Student: What sequences are we starting from?

Tutor: The target is Hypoxic response protein 1 from Nitrososphaerota, possibly just one domain of it: MGGERIIKARDVMNPFVVTVRPDDTAWTALELMMSRGIGALVVVEGNRPVGIVTERDILRSLLKKRGPEDLLLTLVRDVMSKELITCTPDTPLVDVLTKMVERNIRRVPVISNGMLEGIITERNCIRALLDLISAHRVAV

The starting design is an 83-residue minibinder: SESENNRRFLQILVLSLLIAEAMSEMLKQGKKDPKAIKEVEKNAKEVEKLAKKIDPNDKEKLETIKELKKELKEMWKNVQKLN

Predicted starting complex, target first:
């Protein structure tokens, strides 16, 4: 009834999530972020998400280290956020955005049955919003 | 602060989505809903209030807000044509 007009996480998520393992180095994570043009990675053990690591997390760790080569010795598990704030594929987009506001985060992994299904970014949300609005324009 | 600026922008996105969904429903039904009109007006006022607090040097966020306002205004014109 109204469900087709409610945008859900599955409708906007990027299902091709770039991930790292807890035992990867912070250097590897940073290189991956740089090469893919992204600011955060979901940390997984197998297919189970266990954290999120951001460019900011890595940079913050450098302030406590003696130099950039320390990133070769620093593990993702040591700098990642273990508080993983997630949603499900059926979570309404407004609720995902509300989580972003409440927790001051810009990325929300999408989890179903304990498995990583995708990720929603601020950019995904903006695109979805603009698409919703444009869908009500009269085609010429 | 940068953190506060990001939070305000996300709040603008939430409010914009609520506005768009309410208008989408009225356009689908072909009929104005007085409660939905009030909700749209309330949320639009809050968007304006928050937009004034966005860092004027954050060109990307300001351009996004400008685009959203333009598109929502066009959608609002169509809602106002309903009975």
């Amino acid at each position: 009834m109204g469900g087709e007009r409610i945008i859900k996480a599955r409708d906007v998520m990027n299902p091709f999530v770039v991930t790292v393992r807890p035992d990867d180095t912070a250097w590897t994570a940073l290189e991956l972020m740089m090469s893919r043009g992204i600011g955060a990675l979901v940390v997984v053990e197998g297919n189970r998400p266990v954290g999120i690591v951001t460019e900011r997390d890595i940079l913050r760790s450098l302030l406590k280290k003696r130099g950039p080569e320390d990133l070769l010795l620093t593990l993702v598990r040591d700098v990642m956020s273990k508080e993983l704030i997630t949603c499900t594929p059926d979570t309404p987009l407004v609720d995902v955005l509300t989580k972003m506001v409440e927790r001051n985060i810009r990325r929300v992994p999408v989890i179903s049955n304990g498995m990583l299904e995708g990720i929603i970014t601020e950019r995904n949300c903006i695109r979805a919003l603009l698409d919703l609005i444009s869908a009500h324009r009269v085609a010429v | 602060s940068e953190s506060e600026n990001n939070r305000r922008f996300l709040q603008i996105l939430v409010l914009s989505l609520l506005i768009a969904e309410a208008m989408s429903e009225m356009l689908k039904q072909g009929k104005k809903d007085p409660k939905a009109i009030k909700e749209v007006e309330k949320n639009a006022k809050e968007v304006e209030k928050l937009a004034k607090k966005i860092d004027p040097n954050d060109k990307e966020k300001l351009e996004t807000i400008k685009e959203l306002k333009k598109e929502l205004k066009e959608m609002w014109k169509n809602v106002q044509k309903l009975n």

All structures and binding outcomes here come from computational prediction, and none is an experimental measurement.

Student: Where does the binder sit?

Tutor: Its first and third helices lie on a largely helical, hydrophobic surface. The first helix covers the target's Val94, Leu97 and Val101 and extends to His136, while the third meets the target's Ile126, Leu130 and Ile133. Each candidate is built on the best design so far, the incumbent, and compared with it.

Student: What does Lys28→Trp do?

Tutor: It is predicted to leave binding about the same. In the first helix, lysine only grazes the target's Met1 and Arg5. Tryptophan rests against Arg5, but the binder's Leu10 loses touch with the target's Val101. The starting design remains the incumbent.

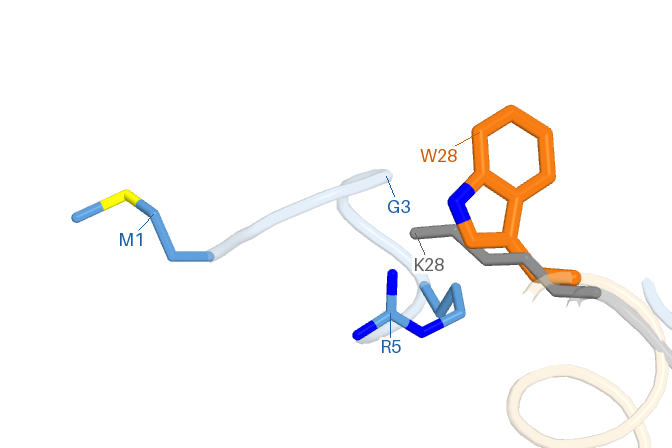
Lys28→Trp near the target's Met1 and Arg5, with the old side chain gray, the new one orange and target residues blue. Dashes in these pictures mark polar contacts in a single prediction; the text follows the consensus of the predictions, so the two can differ.

Student: And Ser16→Asp + Leu68→Ile?

Tutor: The pair is predicted to weaken binding greatly, leaving no reliable placement on the target. Ser16 originally brushes the target's Leu129, and Leu68, in the third helix, lies against Leu129 and Leu130. Aspartate and isoleucine both favor helices less than leucine does, and isoleucine has a different reach, but the two effects cannot be separated.

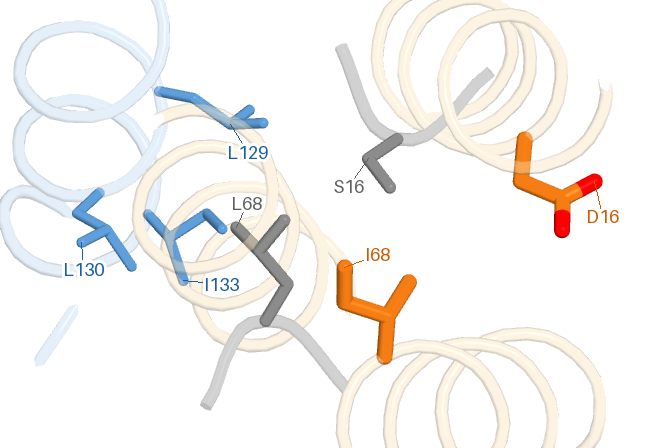
Ser16→Asp + Leu68→Ile laid onto the incumbent's pose, by the target's Leu129, Leu130 and Ile133.

Student: How about Leu13→Arg + Glu67→Gln?

Tutor: Predicted binding is far weaker, with no trustworthy complex. Leu13 sits against the target's Leu97 and Ile126, where a charged group would plausibly be costly to bury. Glu67, beside the target's Leu130, loses its charge at the same time, so either substitution could be responsible.

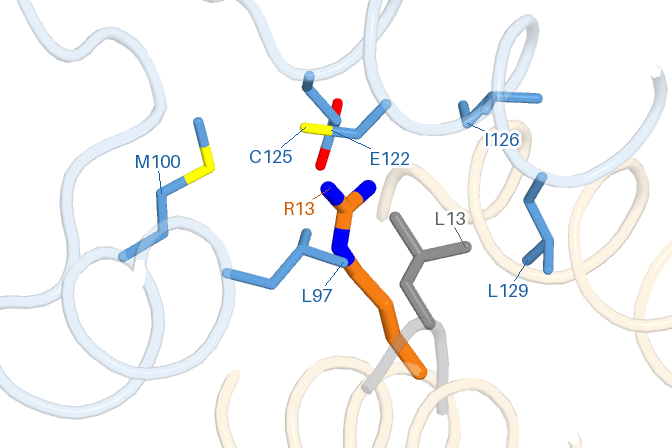
Leu13→Arg laid onto the incumbent's pose, among the target's Leu97, Ile126 and Leu129.

Student: What happens with Ser16→Gly + Glu21→Leu?

Tutor: This is predicted to weaken binding sharply, and the binder's position becomes uncertain. Both original residues make only glancing contact, Ser16 with the target's Leu129 and Glu21 with its Ile6, Ile7 and Leu132. Glycine may loosen the first helix, but the contacts don't explain so large a loss.

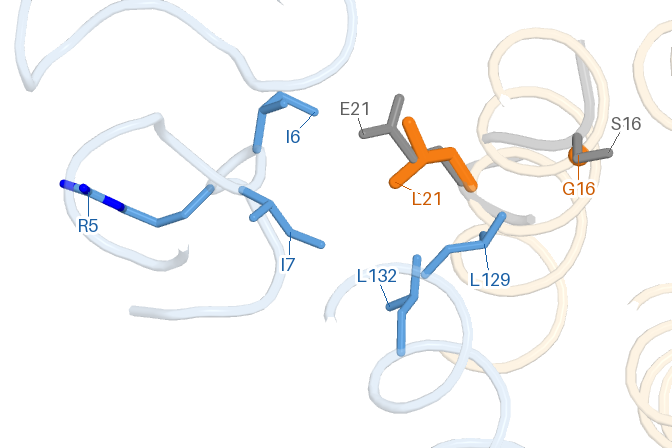
Ser16→Gly + Glu21→Leu near the target's Ile6, Ile7, Leu129 and Leu132.

Student: Next, Ser3→Ala + Lys28→Glu?

Tutor: Predicted binding hardly moves. Alanine gives up serine's hydrogen bond to the target's Asn104, while Glu28 gains a salt bridge with the target's Arg5. The binder's Leu10 also slips off the target's Val101. These changes may cancel or may each matter little, and the incumbent stays.

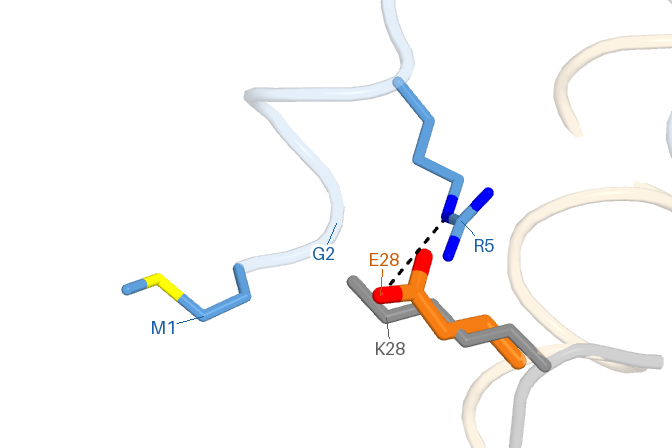
Lys28→Glu beside the target's Met1, Gly2 and Arg5.

Student: What about Leu10→His + Glu21→Trp?

Tutor: Together they are predicted to weaken binding severely, and no dependable arrangement emerges. Leu10 originally nestles against the target's Met100, Val101 and Glu122. A rigid histidine ring may fit poorly there, or the bulk and lost charge at binder position 21 may be the trouble.

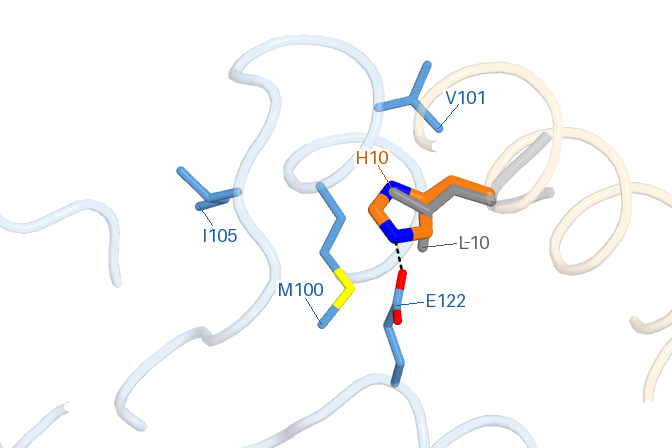
Leu10→His among the target's Met100, Val101, Ile105 and Glu122.

Student: And Gln11→Tyr + Glu21→Lys?

Tutor: Much weaker binding is predicted, again without a credible docking position. Gln11, which leans on the target's Val101, becomes a large aromatic residue, and Glu21 reverses its charge. Replacing Glu21 is common to several of these losses, though always alongside another substitution.

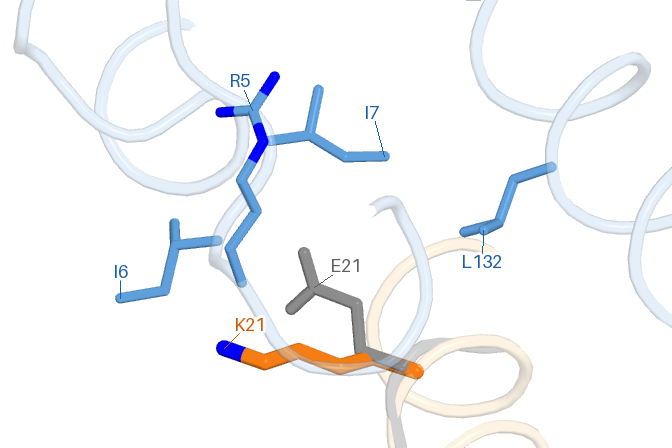
Glu21→Lys near the target's Arg5, Ile6, Ile7 and Leu132.

Student: What does Glu21→Arg do alone?

Tutor: It is predicted to weaken binding, though the complex holds. Arginine merely skims the target's Ile6 and Val94, and along the first helix Leu10, Leu18 and Leu27 lose their contacts with the target's Val101, Val94 and His136, respectively. Glutamate may help seat this helix, perhaps because its charge suits the target's nearby Arg5.

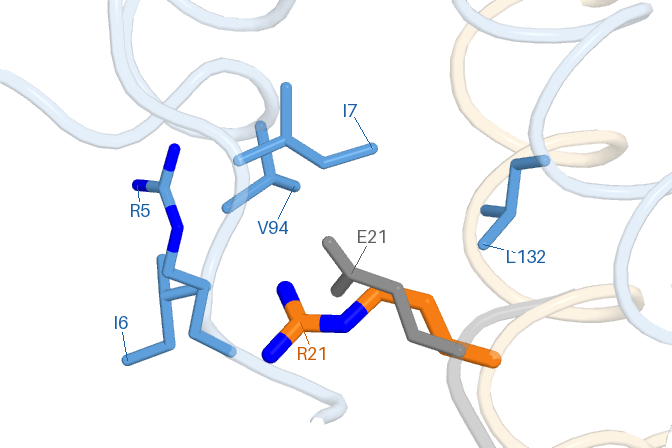
Glu21→Arg near the target's Arg5, Ile6, Val94 and Leu132.

Student: How does Leu17→Val fare?

Tutor: The prediction is essentially unchanged, so it is not adopted. The shorter valine keeps the target's Leu93, Val94 and Leu129 but no longer reaches Leu97, and the binder's Ala20 leaves the target's Leu132. Possibly in compensation, the binder's Glu21 settles against the target's Ile6 and hydrogen-bonds to the backbone of Ile7.

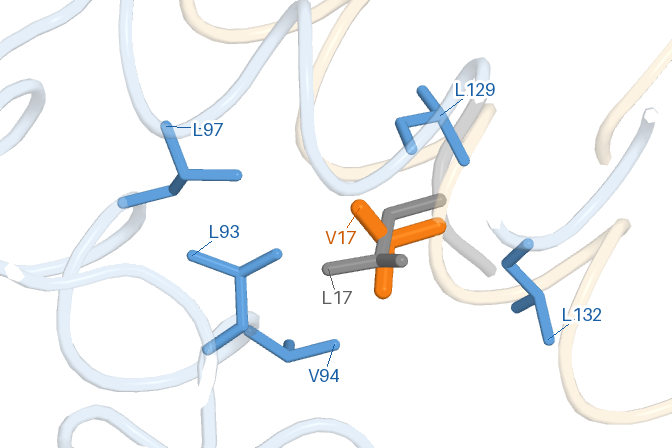
Leu17→Val among the target's Leu93, Val94, Leu97 and Leu129.

Student: What of Ser3→Ala + Lys61→Arg?

Tutor: This candidate is predicted to strengthen binding, and it becomes the incumbent. Lys61, in the third helix, has no lasting contact, whereas arginine forms a salt bridge with the target's Glu122, despite coming close to the positive Arg106. Ala3 loses the hydrogen bond to the target's Asn104, and the binder's Leu10 lets go of the target's Val101 and Glu122. Since Ser3→Ala brought no gain in its earlier pairing, the new salt bridge is the likelier cause.

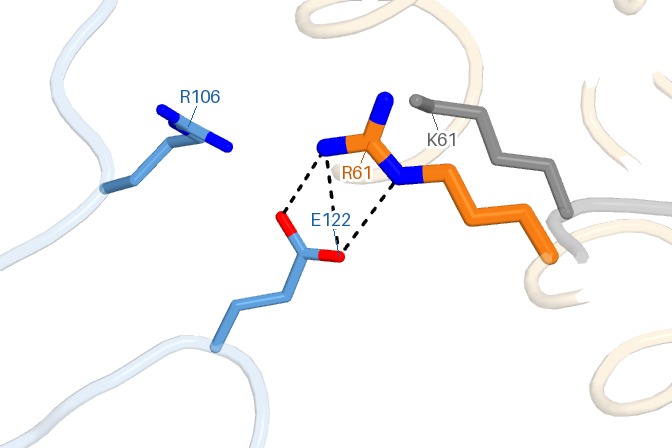
Lys61→Arg beside the target's Arg106 and Glu122.

Student: From there, Arg7→Lys + Arg61→Lys?

Tutor: Binding is predicted to weaken a great deal. Lys7 still touches the target's Val101 but lacks arginine's hydrogen bond to its backbone, and Lys61 drops the bridge to the target's Glu122. The binder's Leu10 regains Glu122, while its Glu2 loses a salt bridge with the target's Arg56. Both substitutions preserve charge, which suggests that arginine's reach and broad hydrogen-bonding tip matter at one or both positions.

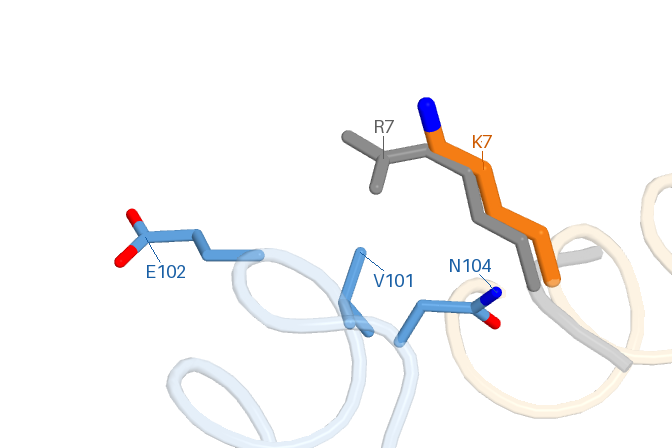
Arg7→Lys beside the target's Val101, Glu102 and Asn104.

Student: And Val14→Leu?

Tutor: Leucine is predicted to strengthen binding, giving a new incumbent that also keeps Ala3 and Arg61. Valine touches only the target's Leu97, but leucine spreads across Val94, Leu97, Thr98 and Val101, apparently filling space the shorter side chain leaves empty. Nearby, the binder's Arg7 shifts its packing from the target's Val101 to Asn104, and the backbone of Ala3 gains a hydrogen bond to that same asparagine.

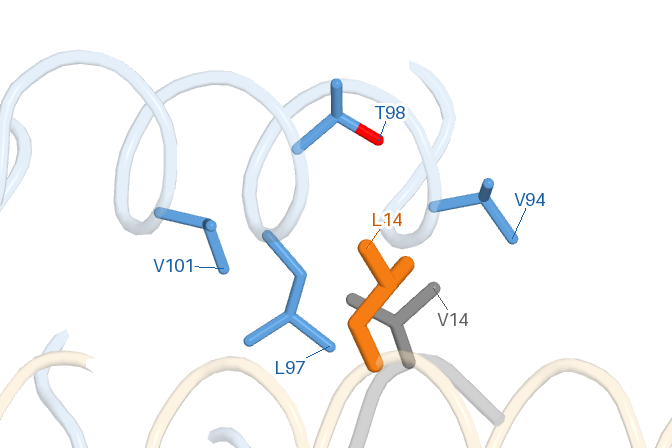
Val14→Leu against the target's Val94, Leu97, Thr98 and Val101.

Student: What about Thr64→Asp?

Tutor: That substitution alone is predicted to weaken binding drastically, with no convincing complex left. Thr64, in the third helix, rests on the target's Ile126. Aspartate has no methyl group to offer, and it probably forces a charge that needs water against a nonpolar surface.

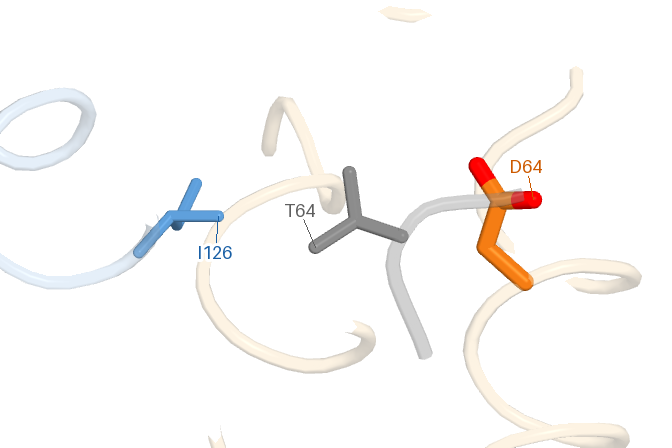
Thr64→Asp laid onto the incumbent's pose, next to the target's Ile126.

Student: How does Leu14→Ile + Leu68→Phe compare?

Tutor: It is predicted to weaken binding. Ile14 reaches only the target's Leu97, just as valine did, and the binder's Ala3 and Arg7 lose their contacts with the target's Asn104. Phe68 keeps the target's Leu129 and Leu130 and adds Ile126, though the binder's Ser16 comes off Leu129. Branching next to the backbone seems to suit position 14 less well, but the phenylalanine may share the blame.

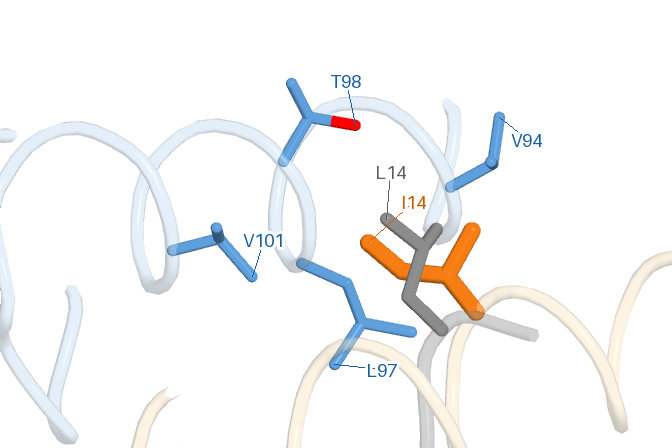
Leu14→Ile by the target's Val94, Leu97, Thr98 and Val101.

Student: And Phe9→Val + Gln11→Asn?

Tutor: The predicted loss of binding is large, and the binder sits in a different pose. Phe9 had covered the target's Glu122 and Ile126, and Gln11 its Val101, but neither shorter replacement holds a stable contact. Trimming both may remove support that keeps the first helix in place.

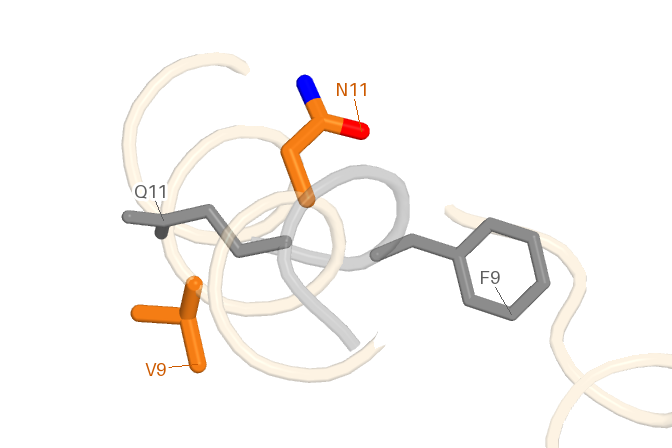
Phe9→Val + Gln11→Asn with the old binder laid onto the new pose, where no target residue is close enough to be drawn.

Student: What does Glu2→Leu + Glu71→Asp do?

Tutor: It makes no real difference to predicted binding and is not kept. Leu2 forfeits the salt bridge with the target's Arg56, which therefore looks dispensable. Asp71, though shorter than glutamate, still lies against the target's Ile133 and pairs with Arg137, so either acid appears to serve.

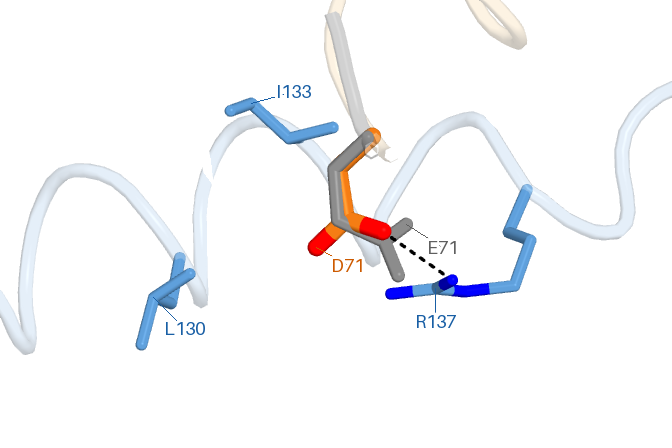
Glu71→Asp near the target's Leu130, Ile133 and Arg137.

Student: How about Glu67→Lys?

Tutor: The charge reversal is predicted to weaken binding heavily, leaving the binder without a settled position. Glu67 lies against the target's Leu130 and makes no salt bridge with the target, so its contacts don't explain this. Its negative charge may matter, which would also fit the earlier loss involving glutamine here.

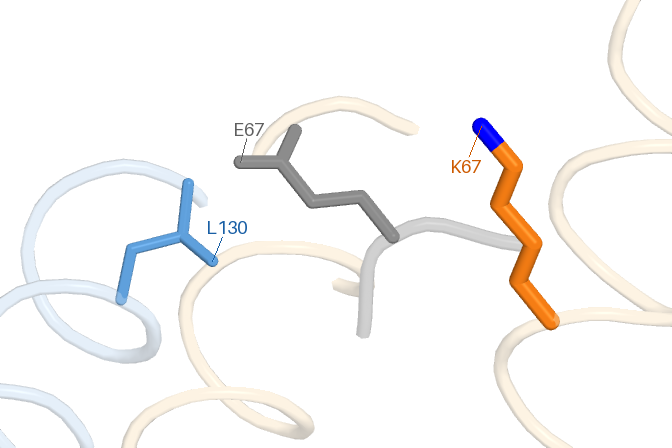
Glu67→Lys laid onto the incumbent's pose, beside the target's Leu130.

Student: And Phe9→Trp + Leu13→Ala?

Tutor: Far weaker binding is predicted, and no placement can be trusted. In the incumbent, both residues press on the target's Ile126, with Phe9 also meeting Glu122 and Leu13 meeting Leu129. Alanine probably leaves a hollow, and tryptophan may crowd the site, but neither is tested alone.

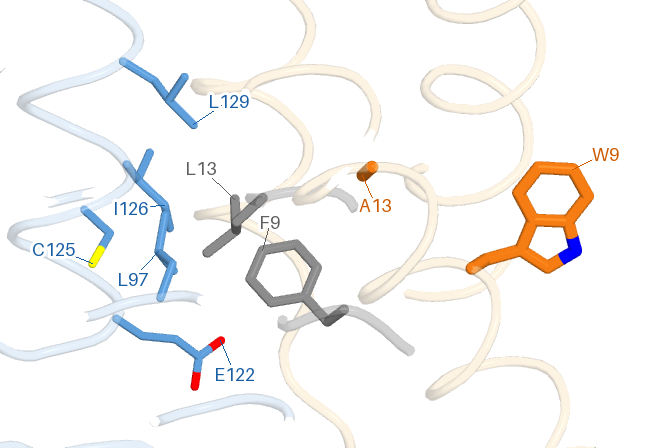
Phe9→Trp + Leu13→Ala laid onto the incumbent's pose, near the target's Glu122, Ile126 and Leu129.

Student: What happens with Leu10→Asn + Ser16→Glu?

Tutor: Predicted binding stays about level, and the incumbent stands. Leu10 by now touches only the target's Met100. Asparagine keeps that contact, adds Val101 and hydrogen-bonds to the backbones of Met100 and Ile105, which may offset its polarity. Glu16 lies against the target's Leu129 as serine does, so an acid can be accommodated there.

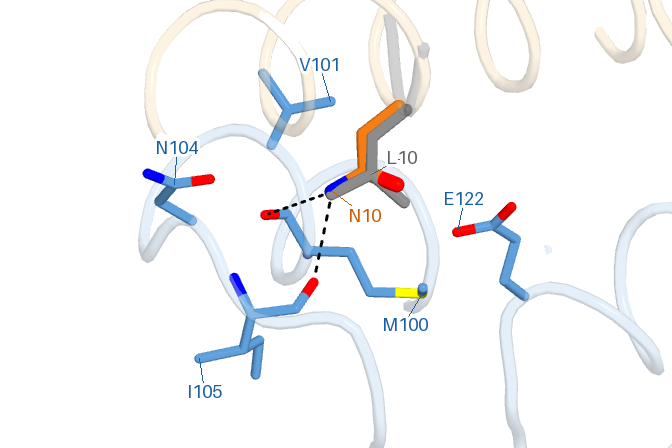
Leu10→Asn among the target's Met100, Val101, Asn104 and Ile105.

Student: Which design comes out best overall?

Tutor: The one carrying Ser3→Ala + Val14→Leu + Lys61→Arg. It is predicted to bind far more strongly than the starting design, with a confidently modelled interface: SEAENNRRFLQILLLSLLIAEAMSEMLKQGKKDPKAIKEVEKNAKEVEKLAKKIDPNDKERLETIKELKKELKEMWKNVQKLN

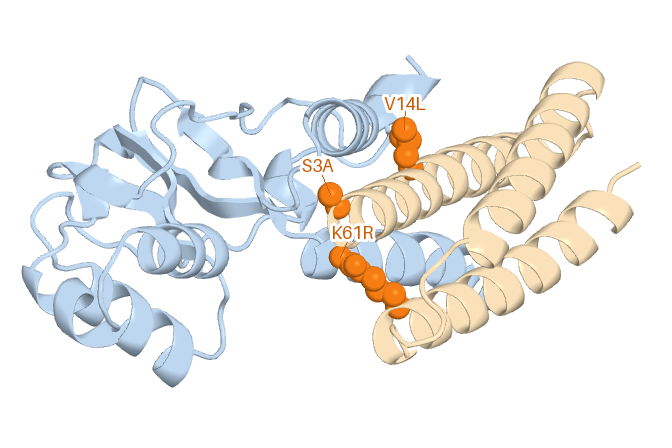
The whole final complex, with the target pale blue, the binder pale orange and the side chains that differ from the start as orange spheres.

Student: So what does this target want from a binder?

Tutor: The predictions favor well-fitted nonpolar side chains over its hydrophobic surface. The clearest case is leucine at binder position 14, spanning the target's Val94 to Val101. The binder's Phe9, Leu13, Thr64 and Leu68 cover the target's Ile126, Leu129 and Leu130, although only Thr64 is tested alone. Position 17 takes leucine or valine.

Around that core, the predictions favor arginine at binder position 61 for the target's Glu122, arginine at 7 for the backbone of its Val101, and either acid at 71 for its Arg137. Binder positions 2, 3 and 28 look tolerant, and 10 can take asparagine with backbone hydrogen bonds to make.

They argue against aspartate at binder position 64, against turning Glu21 or Glu67 positive, and against swapping Arg7 and Arg61 together for lysine. More tentatively, they discourage shrinking or charging Leu13, and shortening Phe9 and Gln11 together.